Mutations in a minibinder against a PemK/MazF family toxin

The target was a type II toxin-antitoxin system PemK/MazF family toxin from Actinomycetes.

Target sequence: MSEKQPRPWQVWWTDFDPQVGHEQAGLRPAVIVSTSFECALPNGLIIVVPCTTTDRELPYQPQLSSLNRTTFAMCDHVKSISQQRLRRPHRARLTPDEINKIKFVLRGIIDIN

Starting binder sequence: GEPKPVEIKPDPFWAQDYNLNFYEVDGELVAKITIKDPNLSPEERRLALEEAREYADIMAEIYAERKAAQ

The two are predicted to dock like this:
């Protein structure tokens, strides 16, 4: 099956171990925020937003309802990782509203426009 | 053989909602999963167990890979 190519706005079970310092650790869902172009680059990298079930009530960690559990996208922890850290696609399908919430937050964090 | 407890650092992602206990049985990692919230509806419980099972399956894969690499 063609599960080998991550695509934008998919959610993947992602292994963030080993980690350094105060980075989010462990196996957890992560949202792919790379464009299709970047996902397909042969450099083996991908940009993700990790998820948590902890509600910190922060505007830069918007709530997602599309996973099996109420979850929060930690946009302030957006990072580039090796695609080898992606273990398995999650069954969740983010809604357009959820995608737009993440985009809105990332535009406020990342100085691009 | 006989189950031997394996200490896997509980990931903060799951610790709030599940009791996850890992054991090694015949060289393979297995998990005992218990949902903490007794008031989940049957559908909520099914979805929570499905996700916890997927988490545990991936952890078992990682465990086996790391053990083989030693």
């Amino acid at each position: 099956m063609s599960e080998k190519q991550p695509r934008p706005w998919q959610v993947w079970w992602t292994d963030f171990d080993p980690q350094v310092g105060h980075e989010q650790a462990g196996l957890r869902p992560a949202v792919i925020v790379s464009t299709s172009f970047e996902c397909a680059l042969p450099n083996g990298l991908i940009i993700v937003v990790p998820c948590t079930t902890t509600d910190r009530e922060l505007p830069y960690q918007p709530q997602l309802s599309s996973l099996n559990r109420t979850t929060f996208a930690m946009c302030d922890h957006v990072k580039s990782i090796s695609q080898q850290r992606l273990r398995r696609p999650h069954r969740a399908r983010l809604t357009p509203d959820e995608i737009n919430k993440i985009k809105f937050v990332l535009r406020g964090i990342i100085d691009i426009n | 053989g006989e189950p031997k407890p394996v200490e896997i650092k509980p990931d903060p992602f799951w610790a709030q909602d599940y009791n996850l206990n890992f054991y090694e049985v015949d060289g393979e990692l297995v998990a005992k999963i218990t949902i903490k919230d007794p008031n989940l509806s049957p559908e909520e419980r099914r979805l929570a167990l499905e996700e916890a099972r997927e988490y545990a399956d991936i952890m078992a894969e990682i465990y086996a890979e790391r053990k083989a690499a030693q």

All structures here were computed, and every effect on binding is a prediction rather than a measurement.

1. Arg66→Lys, near the end of the binder's helix, was predicted to be tolerated. The arginine had formed a salt bridge with target Asp15, whereas the shorter lysine found no steady partner. Binder Glu54 gained a bridge to target Arg88, which may have offset the loss. With no net benefit, the starting design was kept.

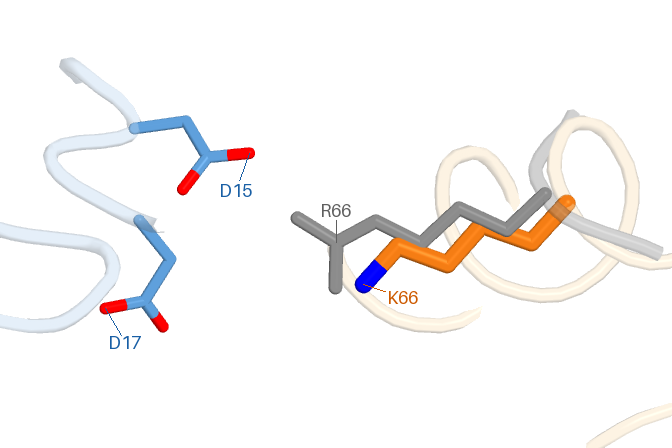
Arg66→Lys near target Asp15 and Asp17, with the old side chain gray, the new one orange and target residues blue. Throughout, dashed lines are the polar contacts of just the one model drawn; some don't hold up in repeat predictions, and the text doesn't count them.

2. Asp17→Asn/Tyr18→Ala came out about level with the starting design in the prediction and was not adopted. Removing the charge at loop position 17 cost the salt bridge and packing with target Arg69, suggesting that this pairing was dispensable here. Position 18, in the binder's first strand, had no lasting target contact as either residue.

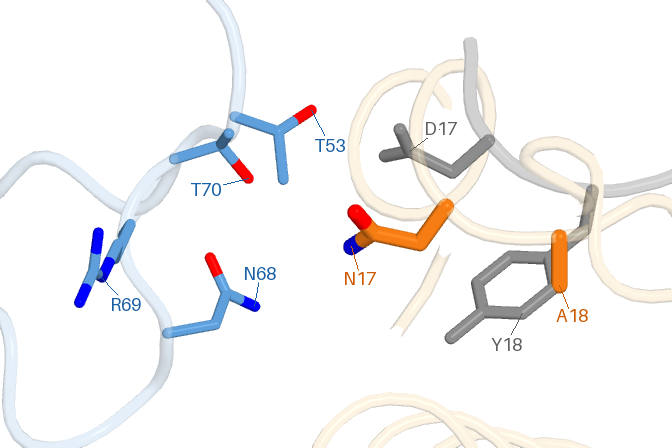
Asp17→Asn/Tyr18→Ala with target Thr53, Asn68, Arg69 and Thr70.

3. Phe13→Asp/Val30→Lys was predicted to bind more tightly. In the binder's loop, Phe13 had lain against target Trp13, Arg28, Pro29 and Cys51 through Thr53. The aspartate instead formed a salt bridge with Arg28 and hydrogen bonds with target Thr52, Thr53 and Thr54, while binder Trp14 took over the packing against Arg28, Pro29 and Cys51. The loop thus seemed to gain polar partners while keeping an aromatic ring on this patch. Position 30, in the second strand, made no steady target contact, though its contribution was not isolated. Both mutations were carried forward.

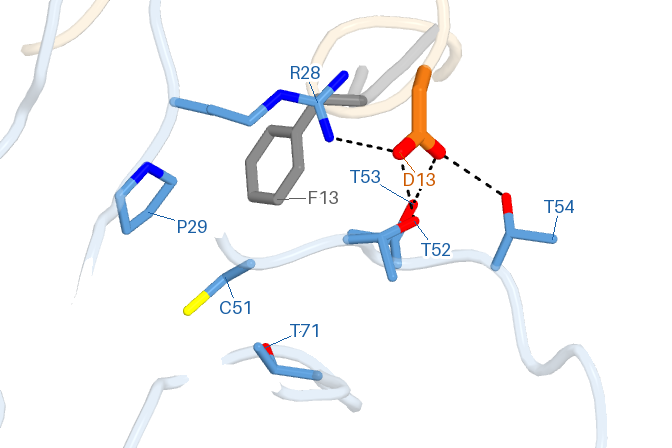
Phe13→Asp among target Arg28, Pro29, Cys51, Thr52, Thr53 and Thr54.

4. For Gln16→Asp/Glu51→Ser, the predicted effect was strongly negative. Loop residue 16 kept its hydrogen bond to target Thr53, but on the helix the small serine only grazed target Trp13 and Arg69, where Glu51 had packed against both and paired with the arginine's charge. Binder Asp13 also lost its bridge to target Arg28. These losses offered a plausible explanation, without singling out either mutation.

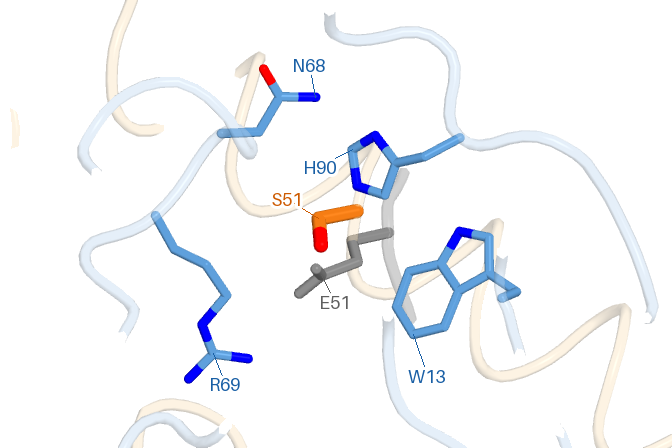
Glu51→Ser with target Trp13, Asn68, Arg69 and His90.

5. Asp11→Gln was predicted to be severely damaging. This loop aspartate had rested on target Gly26 and formed a salt bridge with Arg28, which a neutral amide cannot do. The mutant could not be placed reliably on the target, so the importance of that bridge could only be inferred from the earlier structure.

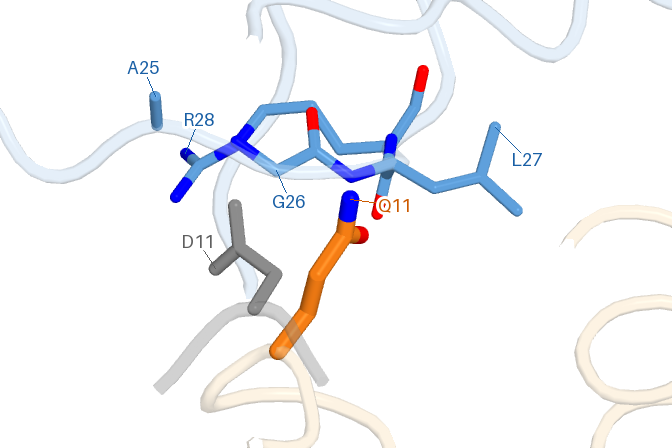
Asp11→Gln laid onto the earlier design's pose, beside target Ala25 through Arg28.

6. Ala15→Val came out ahead in the prediction and joined Asp13 and Lys30 in the best design so far. Neither residue at this loop position touched the target steadily. Elsewhere, binder Lys9 gained backbone-to-backbone hydrogen bonds with target Glu23 and Ala25, and binder Asp13 exchanged its bonds to target Thr52 and Thr54 for a backbone-mediated one to Thr52. The benefit was presumably indirect: a β-branched side chain restricts the backbone and may have favored a better-fitting loop shape.

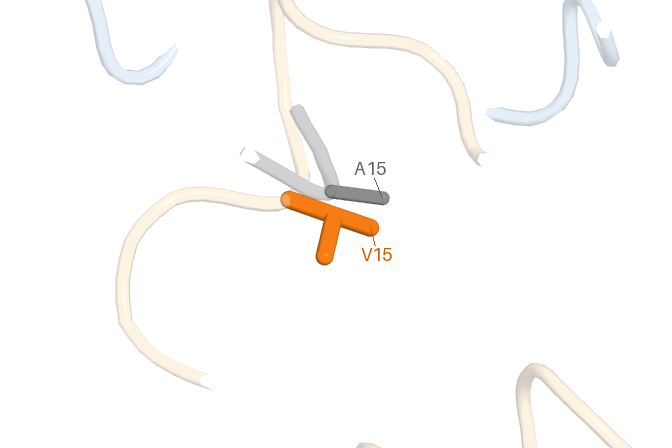
Ala15→Val, with no target residue near enough to be drawn.

7. Glu54→Arg/Ile58→Met, both on the helix, was predicted to bind much more weakly. Glu54 had packed against and hydrogen-bonded to target Trp13 while pairing with Arg91. The arginine reached the backbone of target Pro89 but brought positive charge close to Arg88 and Arg91, and binder Lys9 lost its backbone bonds. Met58 kept the isoleucine's neighbors, target Trp13, Leu27, Arg87 and Arg88. Repulsion was therefore the likelier cause, although a cost from methionine could not be excluded.

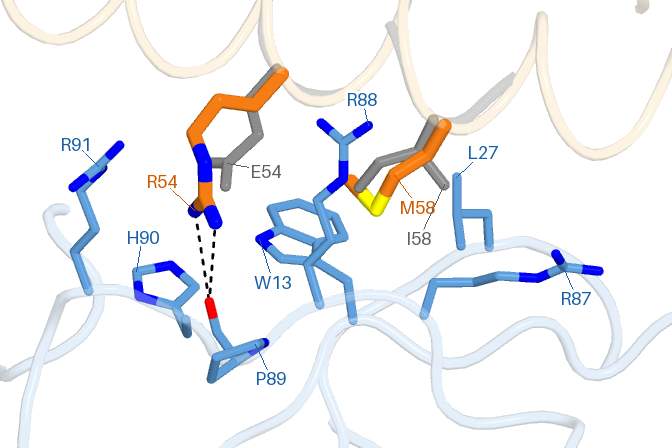
Glu54→Arg/Ile58→Met with target Trp13, Leu27 and Arg87 through Arg91.

8. Asp13→Asn/Glu54→Arg fell far behind the best design so far in the prediction. Asparagine preserved backbone-mediated bonds to target Thr52 and Thr53 and hydrogen-bonded to Arg56, but gave up the salt bridges to Arg28 and Arg56. Binder Arg54 again sat near target Arg91. Both mutations made the binder less complementary to a basic surface, and either could have contributed.

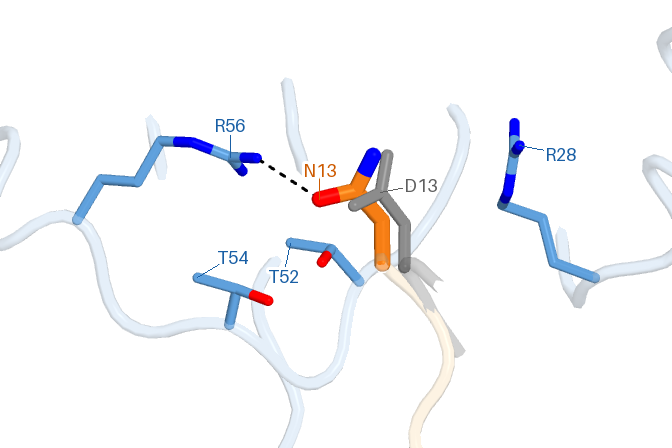
Asp13→Asn with target Arg28, Thr52, Thr54 and Arg56.

9. The predicted effect of Asp13→His/Trp14→Phe was large and negative. Histidine retained backbone-mediated bonds but neither of the aspartate's salt bridges. Binder Trp14 had covered a broad patch of the target, and the smaller phenylalanine stayed on Trp13, Arg28, Pro29 and Thr53 while losing Cys51, Thr52, Arg69 and Thr71. The loop probably suffered from both poorer charge pairing and thinner packing.

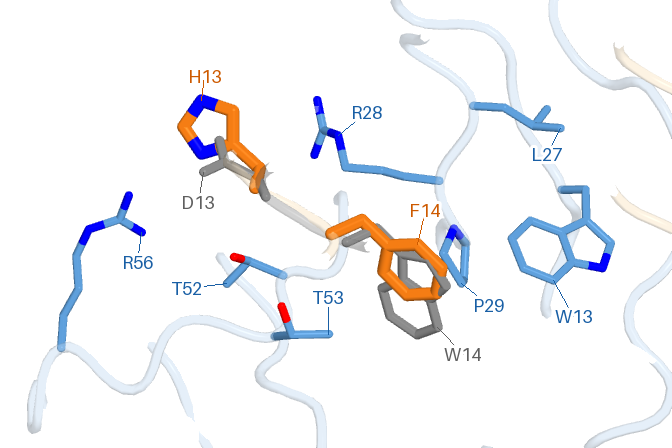
Asp13→His/Trp14→Phe with target Trp13, Arg28, Pro29, Thr52, Thr53 and Arg56.

10. Asp11→Val/Trp14→Tyr was predicted to be highly damaging. Valine still lay against target Gly26 but offered no charge to Arg28. Tyrosine covered only part of the tryptophan's footprint, missing target Cys51, Arg69 and Thr71, and binder Lys9 lost its backbone bonds. New backbone-mediated bonds from binder Val15 to target Thr53 and Arg69 apparently could not compensate.

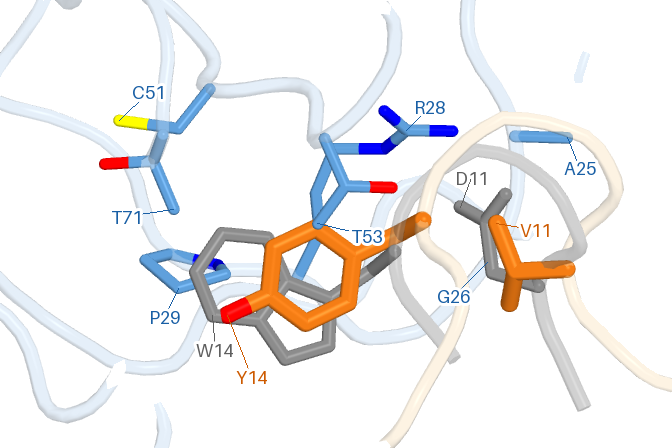
Asp11→Val/Trp14→Tyr with target Gly26, Arg28, Pro29, Cys51, Thr53 and Thr71.

11. Gln16→Phe/Leu47→Phe came out behind in the prediction. The loop glutamine had hydrogen-bonded to target Thr53 and Thr54, whereas phenylalanine merely brushed Trp13 and Arg69. On the helix, residue 47 packed against target Asn68 both before and after. Giving up polar contacts for little new packing may explain the result, though the two mutations were not tested separately.

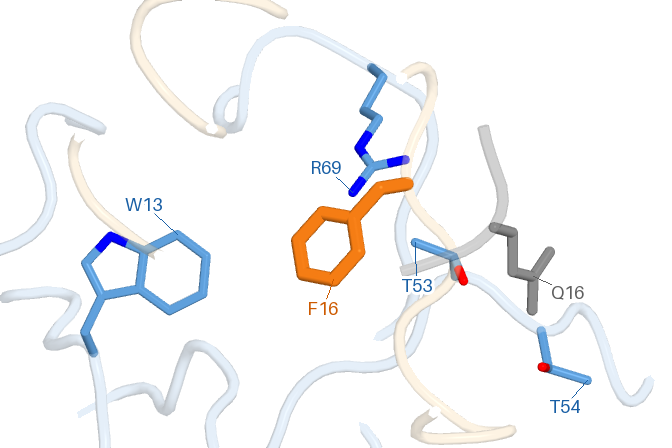
Gln16→Phe with target Trp13, Thr53, Thr54 and Arg69.

12. With Asp11→Tyr, the binder was predicted to bind far more weakly. The bulky ring found no stable contact to replace those with target Gly26 and Arg28. Binder Lys9 also lost its backbone bonds, and binder Asp13 stopped packing against target Arg28. Such spreading losses from a single mutation suggested that Asp11 helped seat the surrounding loop.

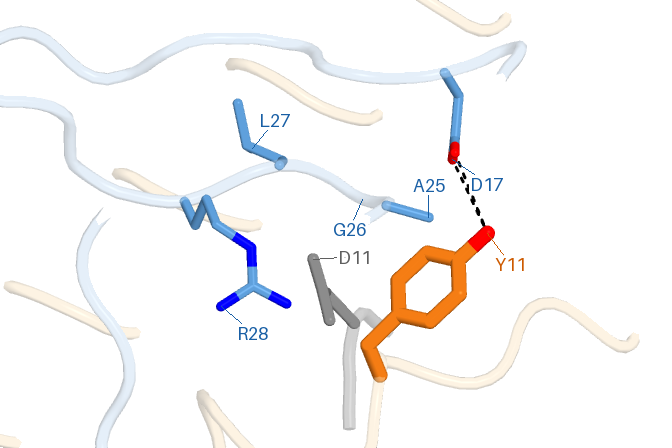
Asp11→Tyr beside target Asp17 and Ala25 through Arg28.

13. Asp17→Tyr/Glu65→Asp had a strongly negative predicted effect. In the best design so far, loop Asp17 paired with target Arg69 and helix Glu65 with target Arg87. One acid was now gone and the other shortened, which might have compromised both bridges. However, the modelled placement was too uncertain to reveal new contacts or explain so large a drop.

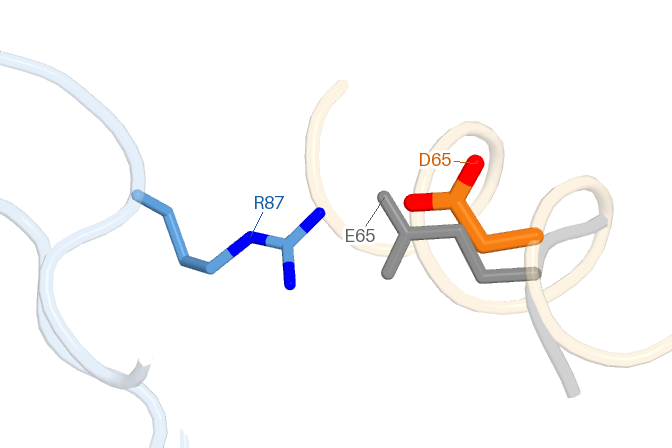
Glu65→Asp laid onto the earlier design's pose, beside target Arg87.

14. Glu65→Arg was predicted to be damaging. The salt bridge from this late helix position to target Arg87 gave way to two positive charges close together. No other contact changes were seen, so replacing attraction with repulsion was the simplest reading.

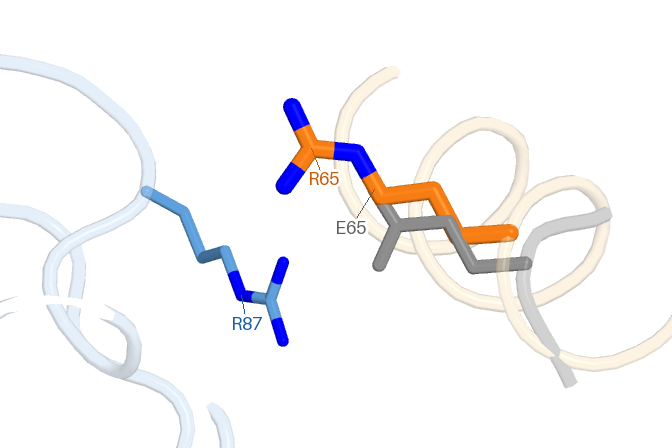
Glu65→Arg beside target Arg87.

15. Weaker binding was predicted for Asp17→Trp/Glu54→Asn. Tryptophan packed against target Arg69 in place of a salt bridge. Asparagine hydrogen-bonded to target Arg88 but lost the glutamate's contacts with Trp13 and Arg91, and binder Tyr55 lost its bond to the backbone of target Leu27. Since neutralizing binder Asp17 had been tolerated earlier, position 54 was the more likely source, although that comparison involved a different background and a smaller side chain.

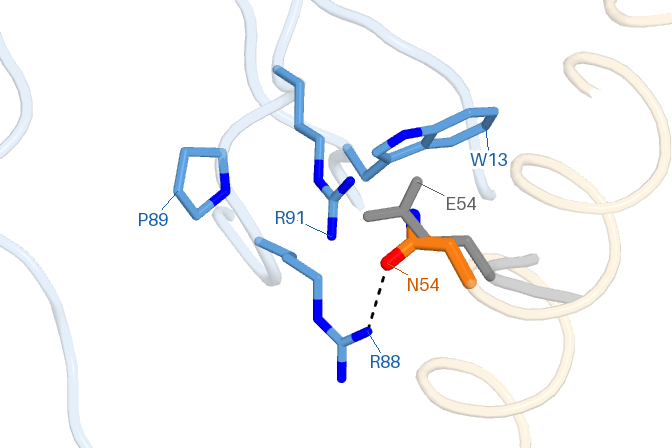
Glu54→Asn with target Trp13, Arg88, Pro89 and Arg91.

16. Glu50→Asp left the prediction essentially unchanged and was not carried forward. The shorter side chain no longer bridged from the helix to target Arg91. That bridge seemed to matter little, perhaps because binder Glu54 also paired with the same arginine.

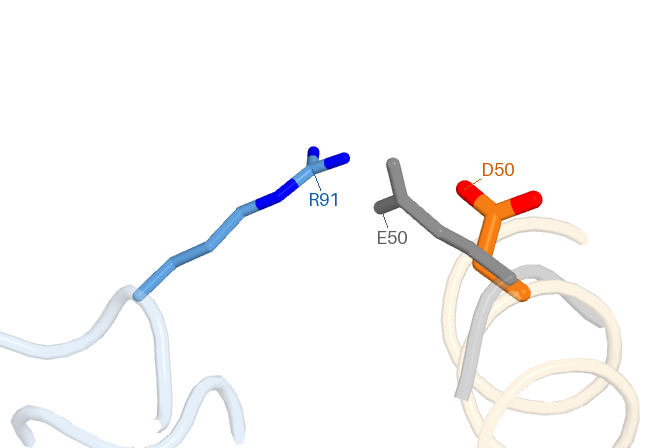
Glu50→Asp beside target Arg91.

17. Lys9→Trp came out far behind in the prediction. This loop residue had bonded through its backbone to the backbones of target Glu23 and Ala25, but as tryptophan it only skimmed Glu23 and Gln24. Binder Asp13 lost its packing on target Arg28, and binder Trp14 its bond to target Thr53. Even where the contact ran through the main chain, a bulky side chain could apparently unsettle the loop.

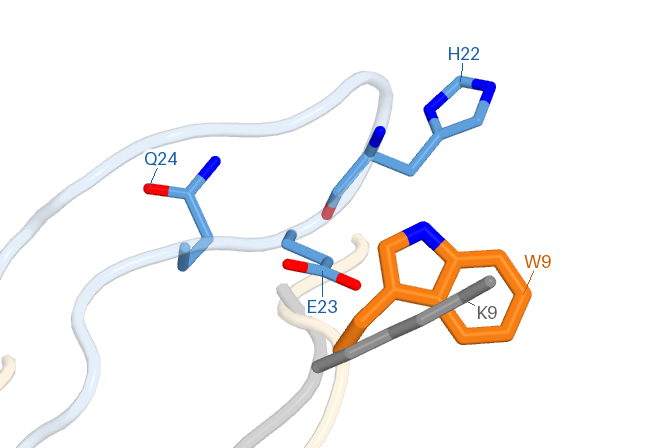
Lys9→Trp with target His22, Glu23 and Gln24.

18. Asp11→Glu/Glu51→Trp was predicted to bind much more weakly. Glutamate kept the charge at position 11 but made no steady contact, suggesting that length mattered there too. Trp51 spread across target Trp13, Pro29, Leu67, Arg69 and Thr71 at the expense of the salt bridge to Arg69, and binder Lys9 lost its backbone bonds. The added packing did not rescue this mutant, and its own effect could not be separated.

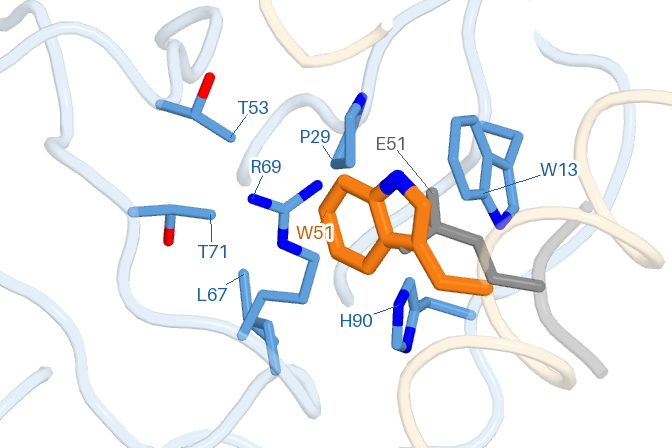
Glu51→Trp with target Trp13, Pro29, Leu67, Arg69 and Thr71.

The best design overall was mutant 6, carrying Phe13→Asp/Ala15→Val/Val30→Lys. It came out far ahead of the starting design in the prediction, with a confidently modelled interface.

Final binder sequence: GEPKPVEIKPDPDWVQDYNLNFYEVDGELKAKITIKDPNLSPEERRLALEEAREYADIMAEIYAERKAAQ

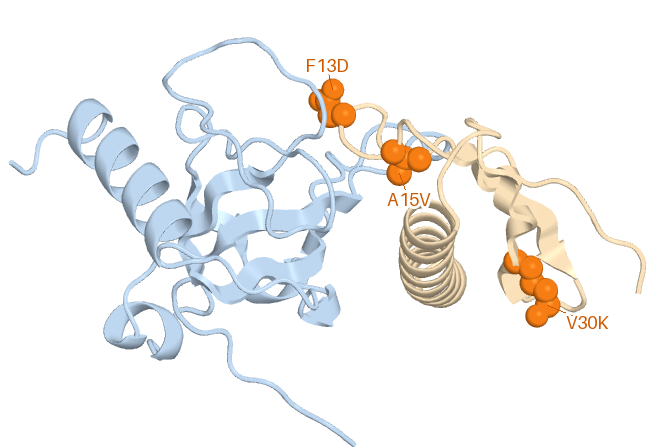
The final complex, with the target pale blue, the binder pale orange and side chains that differ from the start as orange spheres.

Taken together, the predictions favored a binder that met the target's arginines with acids and covered the patch around target Trp13, Leu27 and Pro29 with nonpolar groups. In the binder's loop, that meant a short acid at 11 for target Arg28, another at 13 for Arg28 and Arg56, a broad tryptophan ring at 14, and a hydrogen-bonding glutamine at 16. Valine at 15 seemed to help indirectly, and lysine at 9 allowed backbone pairing with target Glu23 and Ala25. The preferences at 13, 14 and 16 rested on double mutants and were less certain.

Along the binder's helix, the predictions favored glutamates at 51, 54 and 65, facing target Arg69, Arg91 and Arg87 respectively, although only 65 was tested alone. Binder Tyr55, Ile58, Met59 and Ile62 supplied packing that went largely unexplored, while positions 50 and 66 tolerated conservative changes. The things to avoid were positive charge opposite the target's arginines, neutralizing or lengthening binder Asp11, a bulky ring at 9, and probably removing the charge at 13 or shrinking the ring at 14.